Substitutions in a nanobody modelled against a YlxR family protein

The target is a YlxR family protein from Mesomycoplasma, possibly a single domain of it: MNLNYNRKCIVCQQVLHVTKLLRFVYKNKQVSIDDLSQNSKISGRGAYVCKQEDQIALLFKKRLLNRSFKTKINSEIYEQLLVEVEKNGQKRTP

The starting binder is a nanobody, numbered sequentially along its chain: EVQLVESGGGLVQAGGSLRLSCAASGFTSILLDTYWYRQAPGKEREWVAAITFGDKTRYADSVKGRFTISRDNSKNTVYLQMNSLKPEDTAVYYCNVREHRVFGPAENYWGQGTQVTVSS

The predicted pose of the binder on its target:
Amino acid sequence: MNLNYNRKCIVCQQVLHVTKLLRFVYKNKQVSIDDLSQNSKISGRGAYVCKQEDQIALLFKKRLLNRSFKTKINSEIYEQLLVEVEKNGQKRTP
Amino acid sequence: EVQLVESGGGLVQAGGSLRLSCAASGFTSILLDTYWYRQAPGKEREWVAAITFGDKTRYADSVKGRFTISRDNSKNTVYLQMNSLKPEDTAVYYCNVREHRVFGPAENYWGQGTQVTVSS
Repeated sequence: MNLNYNRKCIVCQQVLHVTKLLRFVYKNKQVSIDDLSQNSKISGRGAYVCKQEDQIALLFKKRLLNRSFKTKINSEIYEQLLVEVEKNGQKRTP
Repeated sequence: EVQLVESGGGLVQAGGSLRLSCAASGFTSILLDTYWYRQAPGKEREWVAAITFGDKTRYADSVKGRFTISRDNSKNTVYLQMNSLKPEDTAVYYCNVREHRVFGPAENYWGQGTQVTVSS
């Protein structure tokens, strides 16, 4: 087991194993996505959300990272992050 | 079915105002970017205004200060308030919606357009 800890989802507030969560990392005024499929090495303040379409969409719609990171993250960064999440989820069942 | 319905076009004298609506239905995502484009006879379609899923607005230089884009999320409708209209604003106005899918590529949808005619 490469990841053995729990974190709280910032959308639904449930505490889940990190393999069920997507992690956003804030460092140096930048936000990146940490792939938790292996042990994470991305340093920085983390915010977690369930790997569920509706919860991730709500995070983007309501800009929930601003509160988690205690800073205003501009809309261009959210737009770029959404493109990155969409790219990572290219396996779709139409 | 996804549907986009534009409305609010018409004939107006220069200096007048119109409000266009783009009503969206059938989308499964709440992450919608909406764009207004226009096309005058004999010209290429040009971008006019945009509102992102996060309510960031952008405008073409030719309409800044005269046009305002806004969204009513409860009605899934985007509005384009057009003030101080000029004859050169005469065009068919189209709404375009980019639907962001969290686990997949975004998709684009177009309305049929609504005619705006500004007489001098």

Every structure described here, and every gain, loss or lack of change in binding, is computed rather than measured.

In the first trial, introducing G104->E into the binder's CDR3 increases its predicted affinity. The glycine lies at the fringe of target E86 and Q90, and the glutamate only grazes E86, so the contacts do not explain the gain. This variant becomes the incumbent, the best design so far.

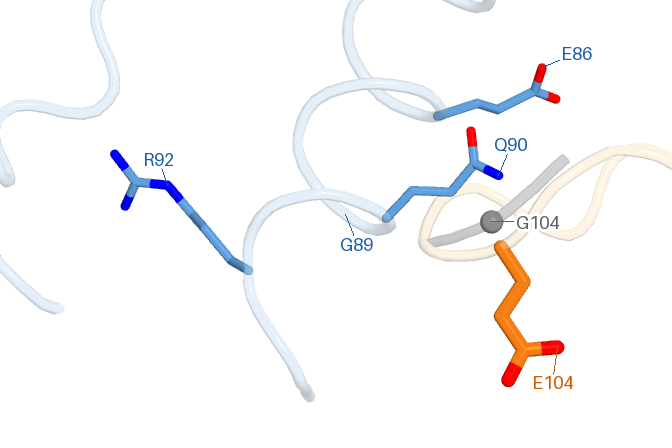
G104->E near target E86 and Q90, with the old side chain in gray, the new one in orange and target residues in blue. The close-ups each come from a single predicted structure, whose polar contacts are dashed; the description keeps to bonds found in a majority of the models.

The model estimates that H100->R, also in CDR3, boosts binding. Both residues rest against target L82, but the histidine's hydrogen bond to target E86 becomes a salt bridge. A dependable positive charge probably suits this acidic stretch of helix. Binder R101 and V102 also gain backbone hydrogen bonds to target Q90 and E53, respectively, and the substitution is kept.

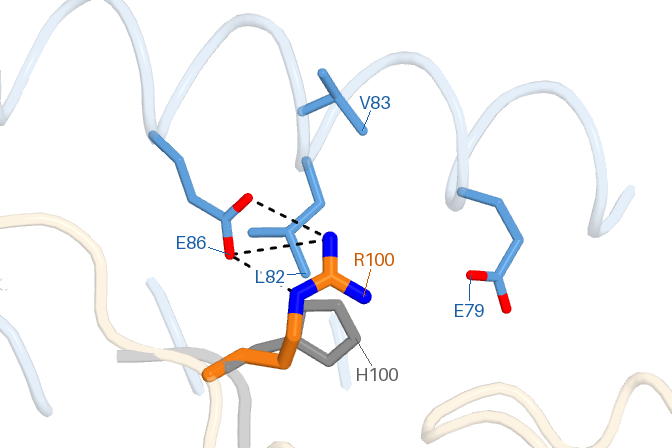
H100->R beside target L82 and E86.

With G54->T in CDR2, predicted binding is diminished. The threonine retains the glycine's backbone hydrogen bond to target R63, touches target S75 and hydrogen-bonds to target E79. Meanwhile, CDR3 loses its R101 bond to target Q90 and its V102 contact with target V85. These distant losses may outweigh the local gains, and the incumbent stands.

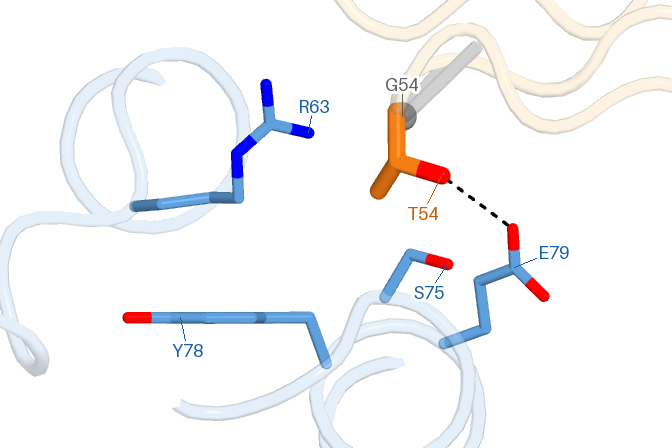
G54->T among target R63, S75, Y78 and E79.

By the model's reckoning, the V102->R variant is a far weaker binder than the incumbent. The CDR3 valine fits against target E53, I56 and V85, whereas the arginine variant cannot be placed reliably on the target. A long, charged side chain is probably hard to accommodate in this partly hydrophobic site, so the valine stays.

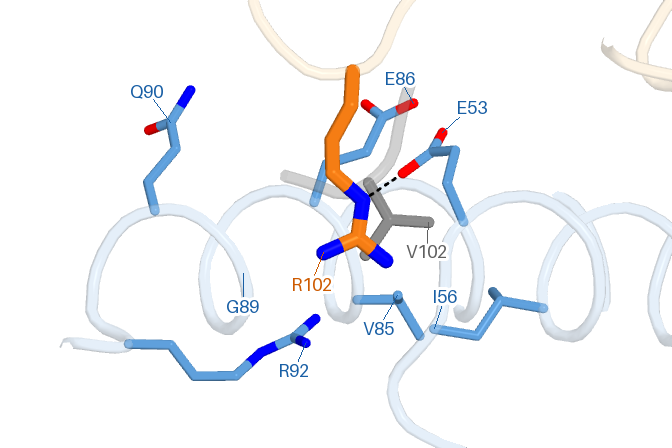
V102->R with target E53, I56, V85 and Q90.

The next trial combines I30->V, T52->I and R101->Y, one in each CDR, and the predicted outcome is a steep decline. In the incumbent, I30 lies against target A57, L58 and K61, T52 hydrogen-bonds to target E79, and the R101 backbone bonds to target Q90. The variant has no dependable binding arrangement and is discarded. Isoleucine cannot supply the threonine's hydroxyl, but the loss cannot be assigned to any one substitution.

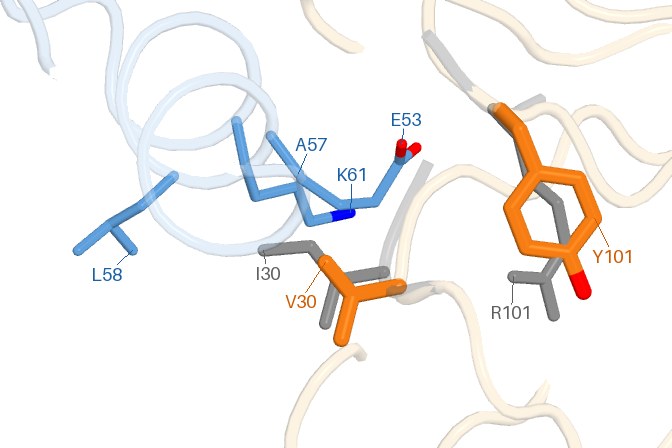
I30->V and R101->Y near target E53, A57, L58 and K61, with the variant laid onto the earlier design's pose.

After G54->L and K56->R in CDR2, together with A106->S in CDR3, the predicted affinity is higher. The leucine preserves the backbone bond to target R63 and fills space among target K61, R63, S75 and Y78. The arginine exchanges the lysine's salt bridge to target E76 for one to E79, while lying along S75, E76 and E79. The serine, replacing an alanine with no steady contact, merely brushes target E86. The broader CDR2 contact is a plausible cause, although this trial cannot divide the credit. All three substitutions enter the incumbent.

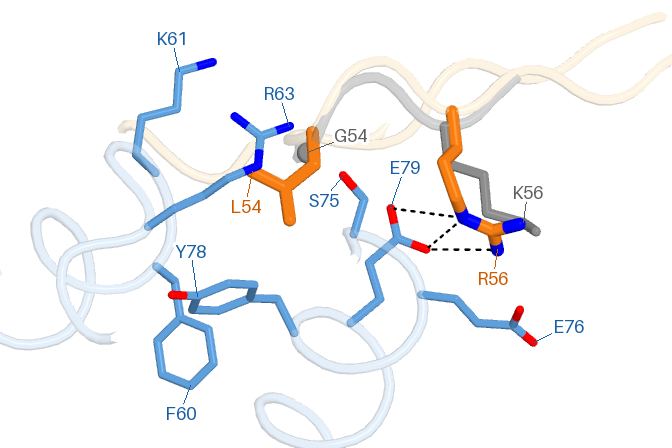
G54->L and K56->R with target K61, R63, S75, E76, Y78 and E79.

Introducing L31->Q into CDR1 decreases the predicted affinity. The leucine reaches target A57, F60, K61 and L82, while the glutamine holds only A57. A polar amide seems a poor partner for this largely nonpolar patch, and the leucine is retained.

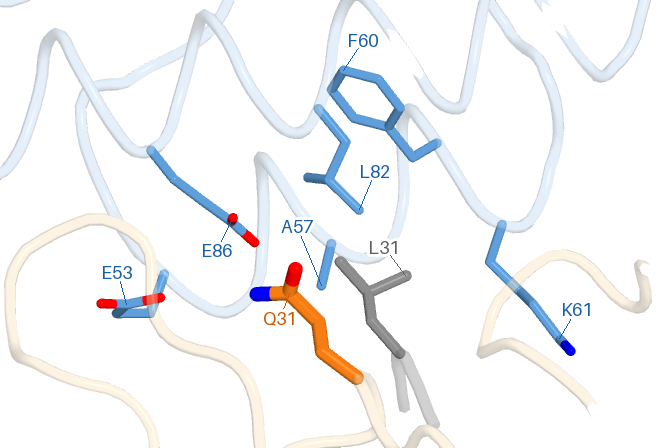
L31->Q against target A57, F60, K61 and L82.

The model estimates that F103->Y in CDR3 makes little difference to binding. Either ring contacts target K51, Q52, I56 and G89, and the backbone bond to target E53 persists, though packing against E53 is lost. The added hydroxyl finds no evident partner, and the incumbent is unchanged.

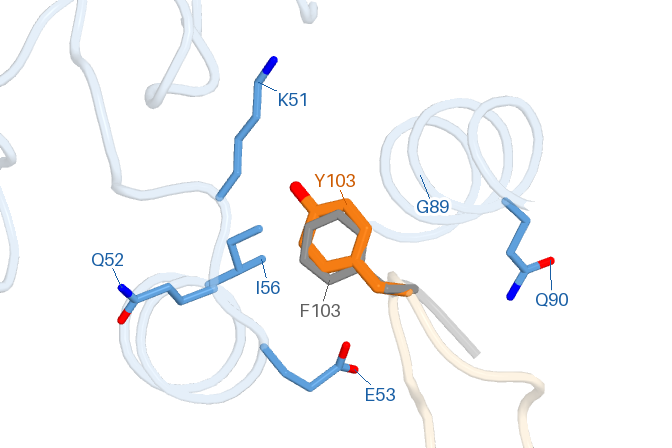
F103->Y among target K51, Q52, E53, I56 and G89.

In the mutant carrying L54->D, R100->K and V102->S, predicted binding is greatly diminished. The model finds no trustworthy placement for it, so its new contacts are unknown. Two hydrophobic side chains become polar, one facing target Y78 and one facing target I56 and V85, and the salt-bridge partner of target E86 is shortened. Any of these could contribute, and none is kept.

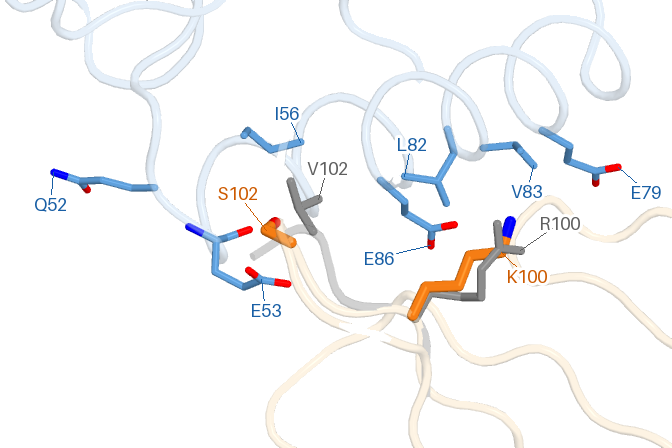
V102->S and R100->K near target E53, I56, L82 and E86, with the variant laid onto the earlier design's pose.

By the model's reckoning, the R56->K variant is a weaker binder than the incumbent. The lysine returns to its salt bridge with target E76, giving up the arginine's bridge to E79 and its packing along the helix. This reversion isolates one of the three substitutions last accepted and suggests that the broad guanidinium group offers more than charge alone. R56 remains.

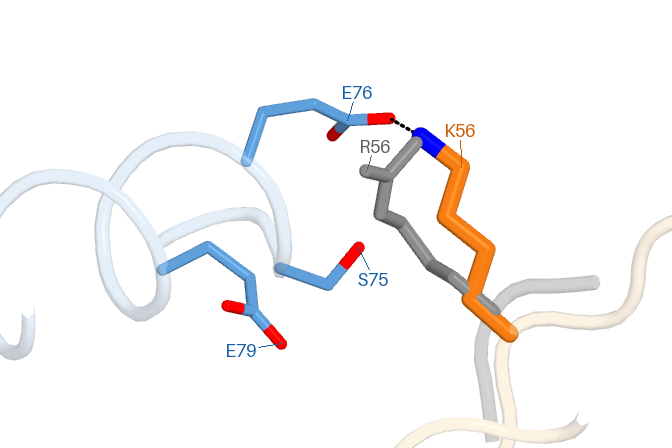
R56->K beside target S75, E76 and E79.

Another trial makes the CDR3 substitution R98->N, and the predicted outcome is essentially no change. The arginine only skims target E86, and the asparagine makes no lasting contact. The position appears peripheral in this design, and the incumbent stands.

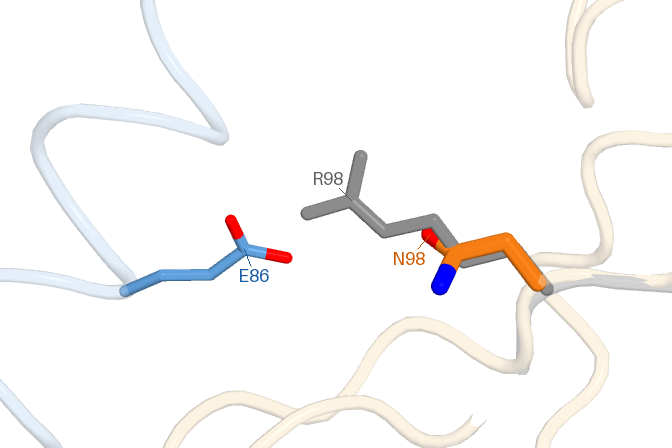
R98->N near target E86.

After T52->S in CDR2, the predicted affinity is about the same. The serine keeps the hydrogen bond to target E79 but loses the threonine's packing against it, suggesting that the hydroxyl matters more than the methyl group. The substitution is not adopted.

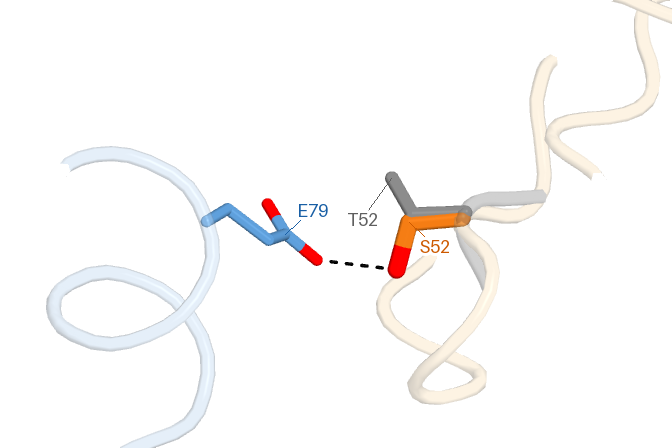
T52->S beside target E79.

Introducing I30->P into CDR1 leaves the predicted affinity roughly unchanged. The proline still meets target A57 and K61, although it no longer reaches L58. That last contact seems dispensable, but with nothing gained the isoleucine stays.

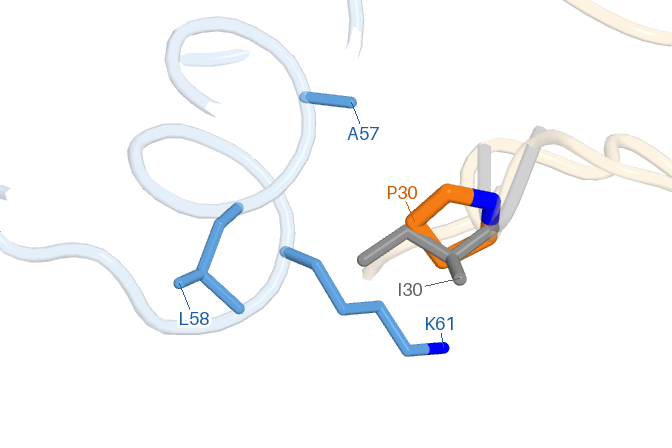
I30->P against target A57, L58 and K61.

The model estimates that R100->M, R101->Q and E104->I, all in CDR3, together have little effect on binding. The methionine rests on target L82 and E86 without a salt bridge, but binder R98 now forms one with E86, which may compensate. Binder positions 101 and 104 keep their backbone bonds to target Q90, and I104 adds one to target E53. Bonding through the backbone could explain why such different side chains are tolerated. The incumbent is retained.

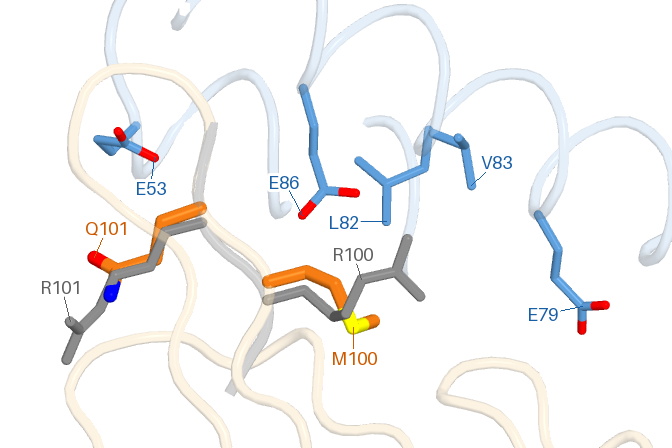
R100->M and R101->Q with target E53, L82 and E86.

With T52->D, F53->Y and L54->N in CDR2, predicted binding is diminished. The aspartate loses the threonine's hydrogen bond to target E79, whose charge probably repels it. The tyrosine stays against target F60 and L82 but lacks the phenylalanine's E79 contact and backbone bond to target K61. The asparagine engages only target R63, and binder R56 loses its salt bridge to E79, although binder R100 gains one. The loop's hold appears broadly loosened, with no single cause isolated, and the variant is set aside.

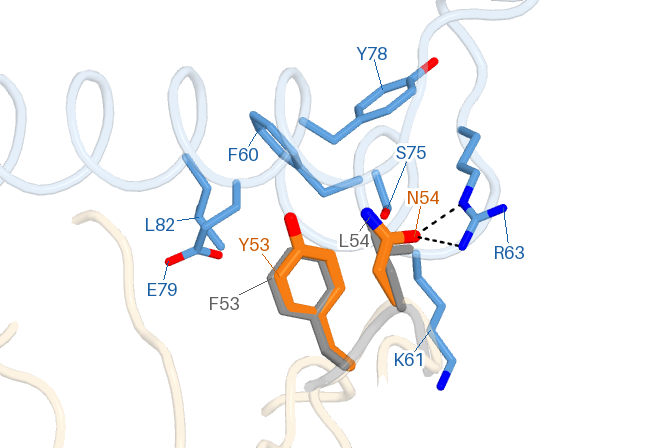
L54->N and F53->Y with target F60, K61, R63, E79 and L82.

By the model's reckoning, the variant with T52->D, L54->S and R56->K is a much weaker binder than the incumbent. The aspartate again loses target E79 and only grazes target R63. The serine and lysine trade extensive packing for hydrogen bonds to target R63 and S75, respectively, and CDR3 loses backbone bonds to target E53 and Q90. The lysine is unfavorable on its own, but the shares of the other two cannot be separated. None is carried forward.

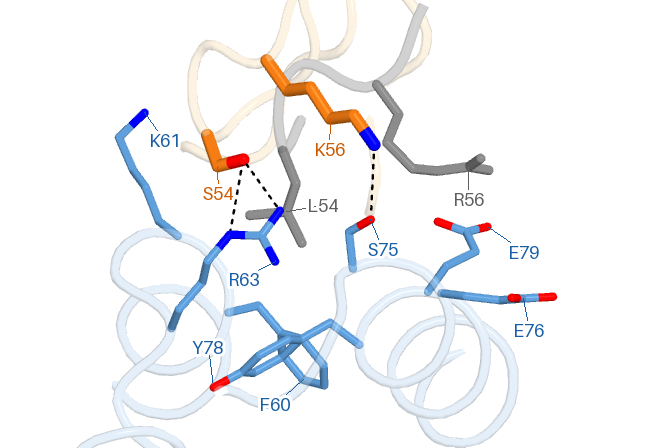
L54->S and R56->K with target R63, S75, E76, Y78 and E79.

A further trial makes the CDR2 substitution L54->F, and the predicted outcome is a large decline. The ring keeps contact with target R63, S75 and Y78 and reaches F60 and E79. However, the backbone bond to R63 disappears, and binder positions 54 and 31 both lose contact with target K61. The ring may be too bulky for the site, displacing the loop, and the leucine is kept.

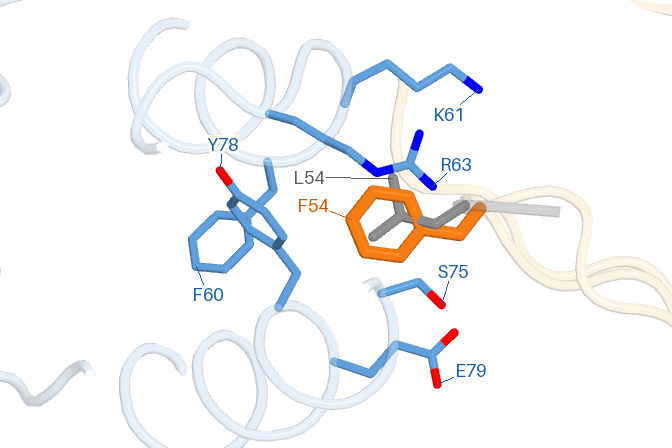
L54->F among target F60, K61, R63, S75, Y78 and E79.

The best design overall carries G54->L, K56->R, H100->R, G104->E and A106->S. It is predicted to bind far better than the starting nanobody, and its interface is modelled with confidence.

Its sequence is: EVQLVESGGGLVQAGGSLRLSCAASGFTSILLDTYWYRQAPGKEREWVAAITFLDRTRYADSVKGRFTISRDNSKNTVYLQMNSLKPEDTAVYYCNVRERRVFEPSENYWGQGTQVTVSS

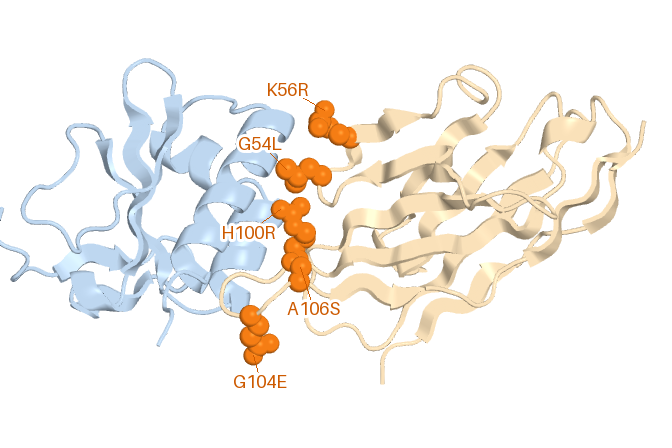
The whole final complex, with the target in pale blue, the binder in pale orange and the side chains that differ from the start as orange spheres.

The predictions favor a binder that covers the target's nonpolar patches with well-sized hydrophobic side chains. Binder L31 and F53 cover target F60 and L82, L54 sits beside target Y78 with its backbone bonded to R63, V102 meets target I56 and V85, and an aromatic ring at binder position 103 lies between target Q52 and G89. Along the target's acidic helix, they favor arginine at binder position 56 and a small hydroxyl-bearing residue at 52, both facing E79, with an arginine such as binder R100 in reach of E86. Binder positions 30, 98, 101 and 104 appear more permissive. The predictions count against glutamine at binder position 31, threonine or phenylalanine at 54, lysine at 56 and arginine at 102. Less certainly, because they appear only in combinations, they also disfavor aspartate at 52 and other small polar residues at 54 or 102.